# Nanobody substitutions against a Kitasatospora tail terminator

The target is the tail terminator from Kitasatospora: MTEPALLPDVEEVFTQWLTAQSALSGVIVCTSLPITYDGSQRVVRLDRIGGAADYLMRIDRPRLDVDCWGPSKAAASDLTALVRRLLLVDLIQGANLSQWSCSISDVREDVGPQYLDEPDYPPAGRYLMQITAVVHSA

The starting nanobody, numbered sequentially along its chain: QVQLQESGGGLVQAGGSLRLSCVASGRTFNLLSMVWFRQAPGKERKFVAAIIAGVATYAESVKGRFTISRDNAKNTVHLQMNSLKPEDTAVYYCHSQNLIKGPQYWGKGTQVTVSS

Predicted starting complex, target first:
Amino acid sequence: MTEPALLPDVEEVFTQWLTAQSALSGVIVCTSLPITYDGSQRVVRLDRIGGAADYLMRIDRPRLDVDCWGPSKAAASDLTALVRRLLLVDLIQGANLSQWSCSISDVREDVGPQYLDEPDYPPAGRYLMQITAVVHSA
Amino acid sequence: QVQLQESGGGLVQAGGSLRLSCVASGRTFNLLSMVWFRQAPGKERKFVAAIIAGVATYAESVKGRFTISRDNAKNTVHLQMNSLKPEDTAVYYCHSQNLIKGPQYWGKGTQVTVSS
């Protein structure tokens, strides 16, 4: 091994893990909205908005925005509740992240879901939540 | 870094069929949106069909005639084009967007010509 160890790209890890969840079948999981987004789709977008690594870069504490869109406010709310469960419970309770050489010991909700206007795509709905995760490199 | 290569274009009589393929390379294939666009001479590039998260969508002008499908094992997207019309004549471009970080990728295009 000739390259230094790096912390995992948490946007990549979380996006790919969520995409693999059968509960999110038919949901677009991304860090950039698709060019074809028109308000009719269910979408989860994750963006790292901060957080610090510590102790020789073996632990990362990313803070993430988690945006959820649906074709209606009700659909967005339902998607948000599902994603909230996946991130705050299922991700901690035995998600296998070995393909990214990391593990997650905790996920904290910093800001619970808040409704945001989406005026360019009525009647689409949007909710934003914020979390901080504790990510251990293997 | 994703590379896209289209194939399957050609000349066909009206009412005929063609199947276009777009092969994508890259370790994030399952996270790519896959879209077909087409461009007739002197016209803007227009949306034809997309498949994202297993959900296919179509431009109104092709609904019922075209079918998009995705083979993740072969990193390939297909566009089955049936009941072709002269107005379907265009260069067909494969487009992809990496849903992580957002880079967009375009193929070089494949010509489809429908004669009457």

All structures and binding effects described here are computed predictions, not measurements.

## Trial 1: H95Y/L99I/I100V

This CDR3 triple substitution is computed to be strongly unfavorable. In the parent, the starting nanobody, H95 rests against target I35, and I100 against target E12 and T15. L99 touches target C30 and P34 while its backbone hydrogen-bonds to T31 and S32. The variant has no reliable binding geometry, and the three changes cannot be judged separately.

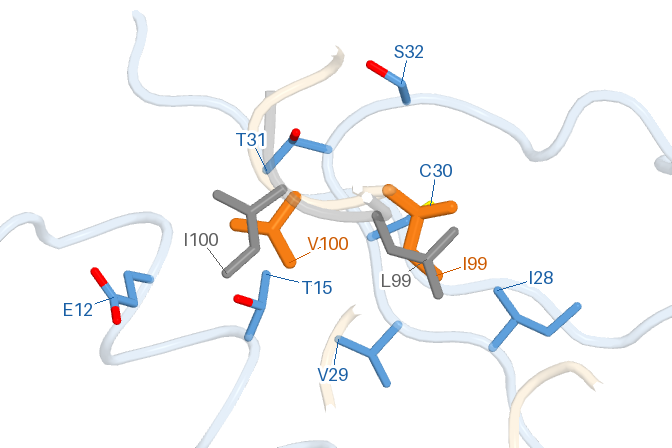
L99I and I100V near target T15, C30 and T31, with old side chains gray, new ones orange and target residues blue. Here and below, any dashes link polar atoms that lie close in one sampled model; some don't hold up in repeat predictions, and the text doesn't count them.

## Trial 2: L31Y/I52L/I100P

The variant underperforms badly in silico. Originally, L31 in CDR1 meets target T19, and I52 in CDR2 lies against target I28 and P34. Proline at binder position 100 removes a backbone NH and restricts the loop, a possible cost, but all three changes alter packing residues. No credible complex emerges to distinguish their effects.

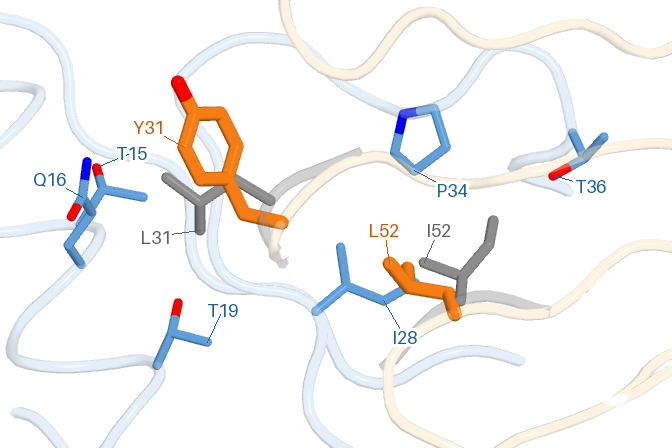
I52L and L31Y, overlaid on the parent's pose, near target T19, I28 and P34.

## Trial 3: L31H/Q97V/L99I

By the score, this combination is far inferior, and its placement on the target is uncertain. The parent's Q97, in CDR3, hydrogen-bonds to the backbone of target L33 and I35, which a valine side chain cannot do. L99I has now appeared in two poor variants, but always with other substitutions that could be responsible.

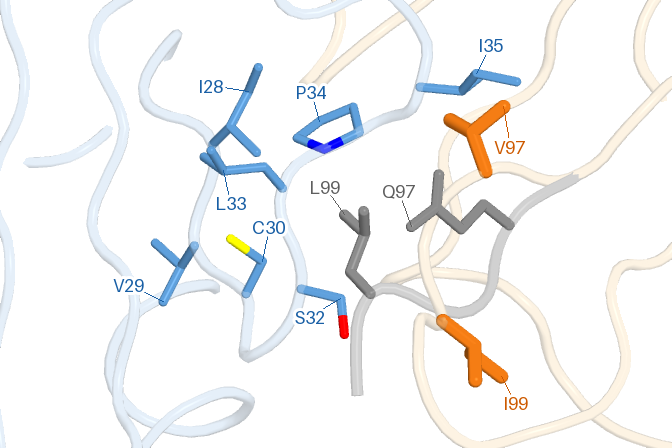
L99I and Q97V, overlaid on the parent's pose, near target C30, L33 and I35.

## Trial 4: T57R

T57R is computed to be favorable and joins the parent. The CDR2 threonine has no persistent target contact. Arginine forms a salt bridge with target D38, hydrogen-bonds to the backbone of T36 and packs against both, while binder Q104 gains contact with target I35. The gain plausibly comes from a long, positive side chain reaching an acidic loop that threonine leaves unused.

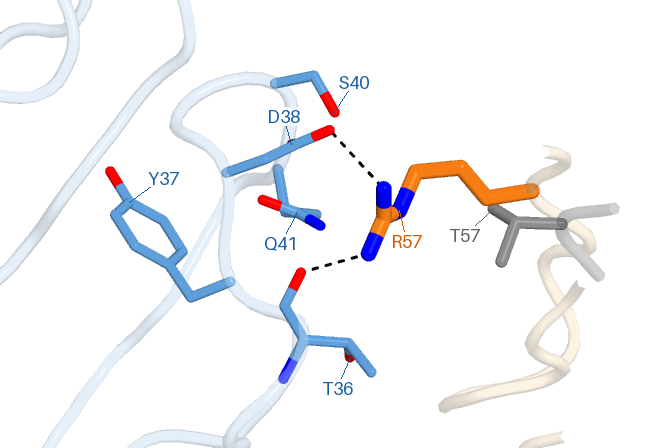
T57R beside target T36, Y37 and D38.

## Trial 5: Q97Y

Tyrosine here underperforms the parent by a wide margin in silico, leaving no dependable pose. Glutamine's amide can both donate and accept hydrogen bonds, and a rigid phenol probably cannot reproduce its bonds to the backbone of target L33 and I35. Here the sensitivity of binder position 97 shows in isolation.

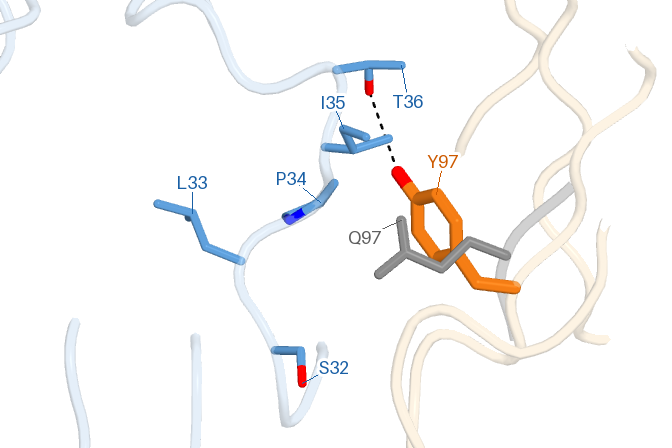
Q97Y beside target L33, P34 and I35.

## Trial 6: V55I

V55I is computed to be essentially neutral, so valine stays. Both side chains at this CDR2 position touch target G26. The extra carbon finds no new partner, which suggests there is no pocket here for it to fill.

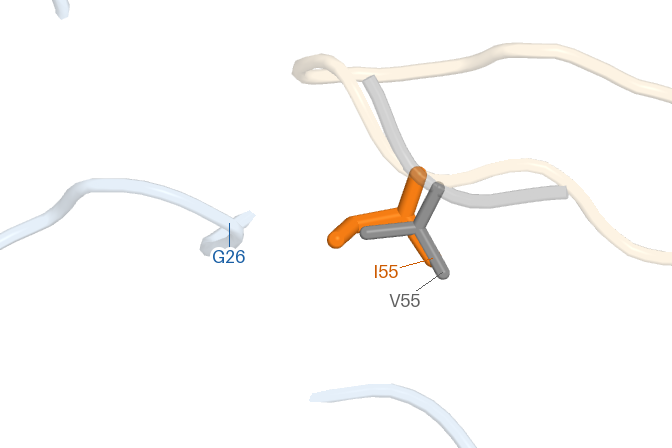
V55I beside target G26.

## Trial 7: R57G

The glycine variant is inferior by the score. It gives up the salt bridge to target D38, the hydrogen bond to T36 and the packing on both. Binder A53 and Q104 also lose touch with target G26 and I35, respectively. Arginine now compares well with both threonine and glycine, supporting the inference that its reach and charge matter.

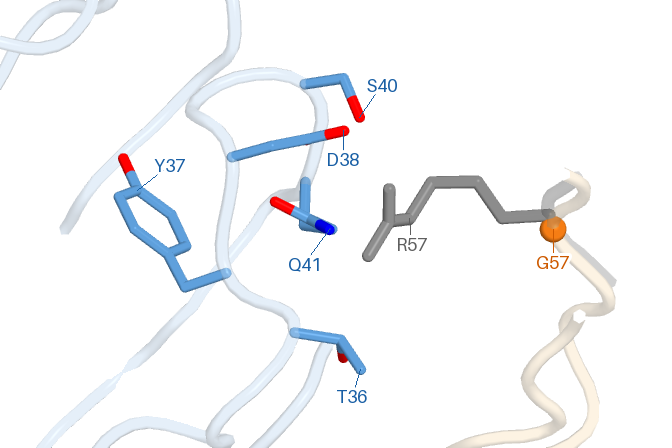
R57G near target T36 and D38.

## Trial 8: V55N

In silico, V55N performs about as well as the parent and is not retained. Asparagine keeps the contact with target G26 and adds a hydrogen bond to its backbone. Meanwhile, binder A53 loses its packing on G26, and binder K101 its packing on target E11. An exposed hydrogen bond often gains little because it replaces one to water, which may explain why polar and nonpolar residues fare alike here.

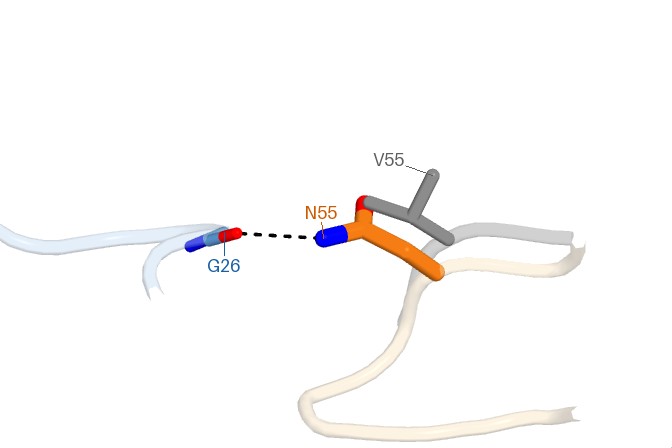
V55N beside target G26.

## Trial 9: L99H

L99H is computed to be highly unfavorable. In the parent, this CDR3 leucine fits against target C30 and P34 and shares a main-chain hydrogen bond with T31. Histidine yields no trustworthy complex. Its flat, rigid ring may fit poorly where the two backbones approach so closely.

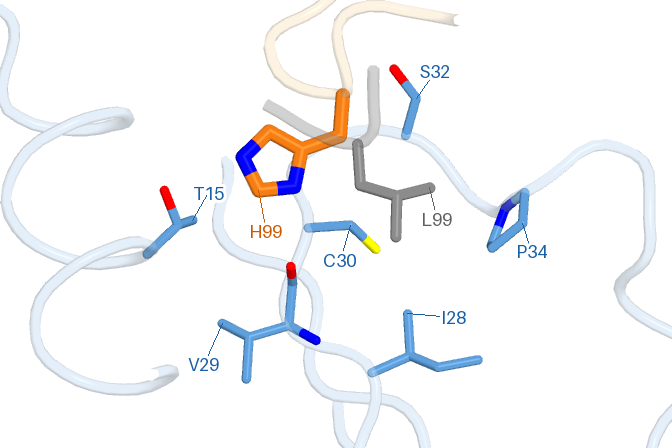
L99H near target C30, S32 and P34.

## Trial 10: L99Y

The tyrosine variant is also much inferior by the score, again without a well-defined pose. A larger ring offers more surface, but apparently cannot replace leucine against target C30 and P34. Together with histidine, it suggests that this site has trouble accommodating aromatic shapes.

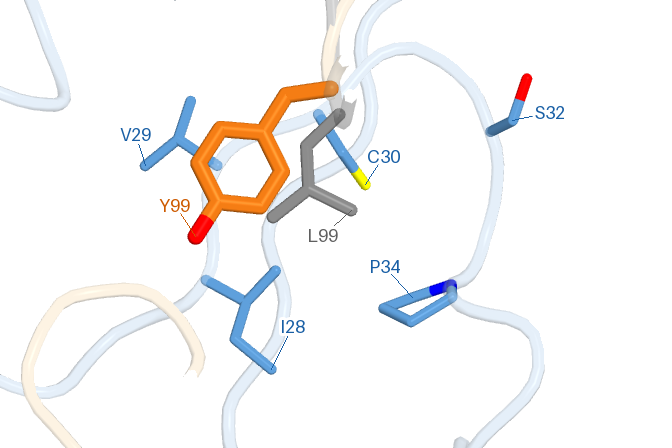
L99Y near target I28, C30 and P34.

## Trial 11: N98D

N98D outperforms the parent in silico and is carried forward with T57R. Neither residue at this CDR3 position makes a lasting target contact, but the contacts around it shift. Binder K101 trades its salt bridge with target E11 for one with E12, and a backbone hydrogen bond to target T31 passes from K101 to I100. Binder R57 adds a hydrogen bond to target T36. Aspartate may act indirectly by adjusting the loop, though the contacts do not establish a cause.

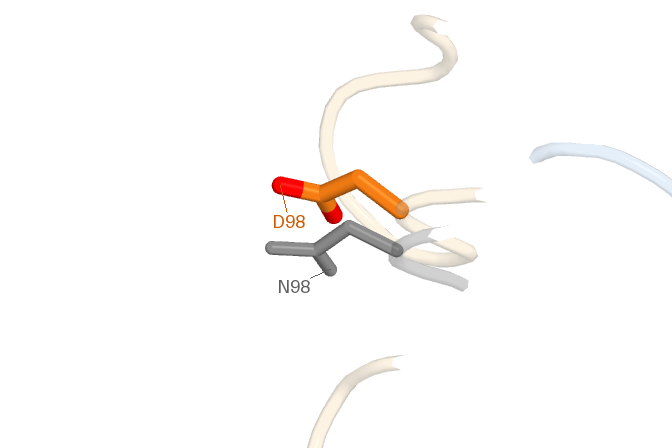
N98D, with no target residue close enough to be drawn.

## Trial 12: Q97R

Arginine at position 97 is computed to be severely unfavorable, and no convincing binding mode remains. Although it is a good hydrogen-bond donor, it is longer than glutamine and charged. As with tyrosine, the likely problem is that a bigger side chain cannot match the spacing of the backbone groups at target L33 and I35.

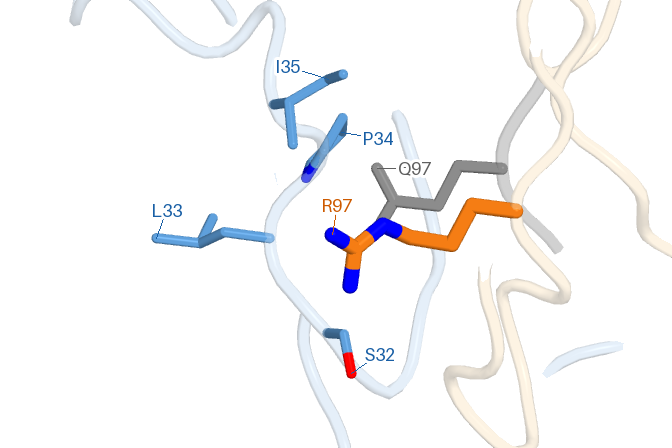
Q97R beside target L33, P34 and I35.

## Trial 13: L99Q

The score is about level for L99Q, and the parent keeps leucine. Glutamine gives up packing on target C30 and P34 but touches T15 and hydrogen-bonds to T19 and the V29 backbone, preserving the main-chain bond to T31. Elsewhere, gains and losses are mixed: binder N30 gains a hydrogen bond to target Q16, for example, while I100 loses its bond to target T31. Polarity is evidently tolerated, perhaps because a flexible chain can reach alternative partners that the rings cannot.

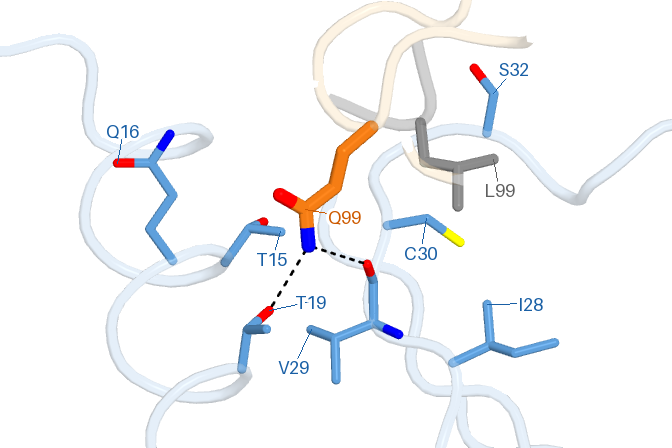
L99Q near target T15, T19, V29 and C30.

## Trial 14: A50Y

A50Y underperforms in silico. The CDR2 alanine only grazes target T36, whereas tyrosine packs against it and hydrogen-bonds to target Q41. Binder R27 and A53 also gain polar contacts, with target E12 and G26, respectively. However, binder R57 loses its packing and hydrogen bonds to T36. The ring seems to compete with arginine for the same part of the target, so its new contacts may cost more than they bring.

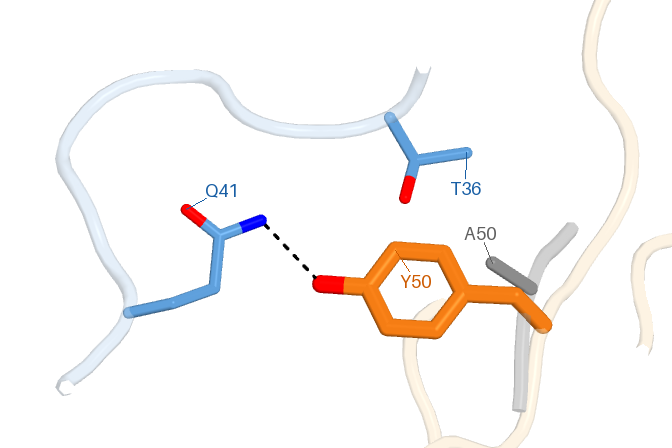
A50Y beside target T36 and Q41.

## Trial 15: R27L/L31R/P103D

This triple substitution is superior by the score and becomes the parent. In CDR1, L31 had come to rest against target Q16, and R31 instead forms a salt bridge with target E12. Binder R27 only brushed E12, and L27 has no stable target contact, nor does either residue at CDR3 position 103. Binder I52 and V55 gain contacts with target Q41, while R57 loses some with T36 and framework F37 leaves target I35. A better-placed positive charge is a plausible explanation, but no variant isolates L31R.

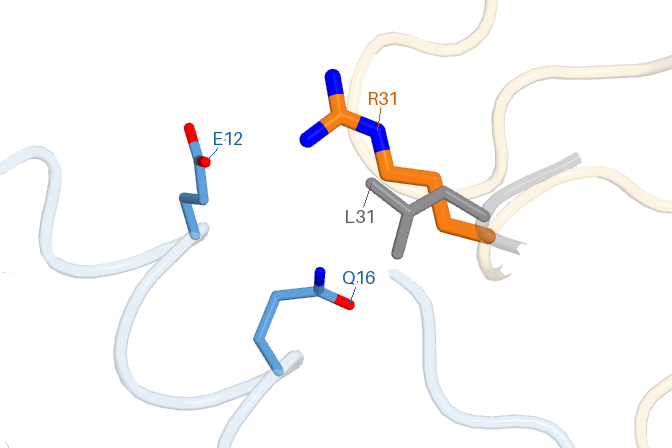
L31R near target E12 and Q16.

## Trial 16: R31E/R57M/L99F

A large unfavorable effect is computed for this set, with no reliable pose. R31E puts a negative charge where the parent pairs with target E12, and R57M removes the charge that pairs with target D38. L99F introduces another ring at a position where two have fared poorly. Any or all could contribute.

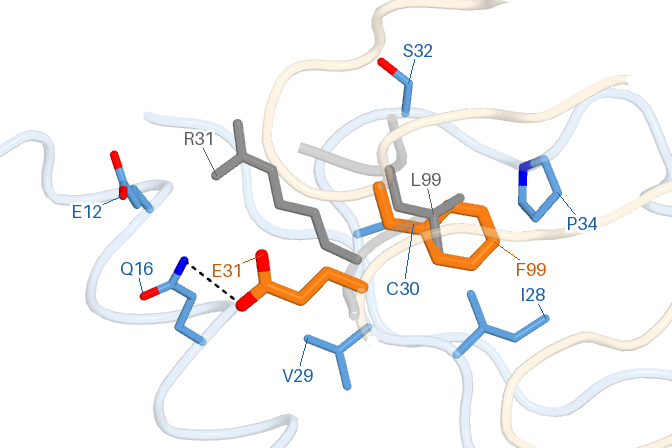
L99F and R31E near target E12, Q16, C30 and P34.

## What the predictions favor

The best design carries R27L/L31R/T57R/N98D/P103D. It far outperforms the starting nanobody in silico and has a confidently predicted interface.

Its sequence is: QVQLQESGGGLVQAGGSLRLSCVASGLTFNRLSMVWFRQAPGKERKFVAAIIAGVARYAESVKGRFTISRDNAKNTVHLQMNSLKPEDTAVYYCHSQDLIKGDQYWGKGTQVTVSS

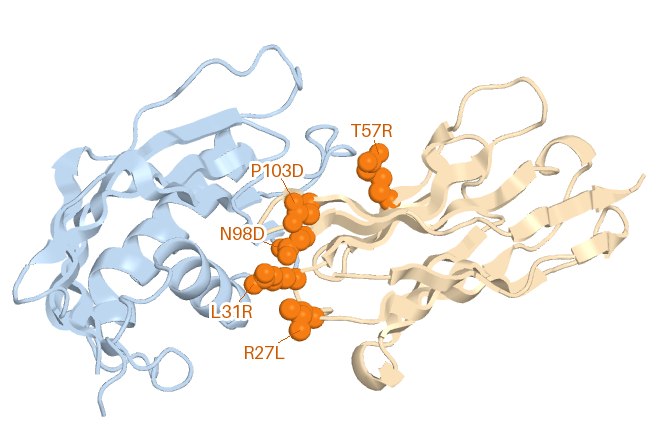
The final complex, with the target pale blue, the binder pale orange and side chains that differ from the start as orange spheres.

The predictions favor a binder that fits closely along target residues 28 to 36. Glutamine at binder position 97 bonds to the backbone of target L33 and I35, while the main chain at 99 and 100 engages target T31. Position 99 accepts leucine or glutamine. Around these, binder I52 covers target I28 and P34, H95 and Q104 meet I35, and V35, F37 and F47 pack against T36, although none of these is tested alone.

Long, positive side chains suit the target's acidic residues. Binder R57 opposite target D38 has the clearest support, and the final model also pairs binder R31 with target E12 and binder K101 with target D9. Aspartate is preferred to asparagine at binder position 98 despite making no steady contact, while position 55 accepts valine, isoleucine or asparagine about equally.

The models argue against bulkier replacements for binder Q97, aromatic rings at 99, removing the arginine side chain at 57, and a large residue at 50 that may crowd it away from target T36.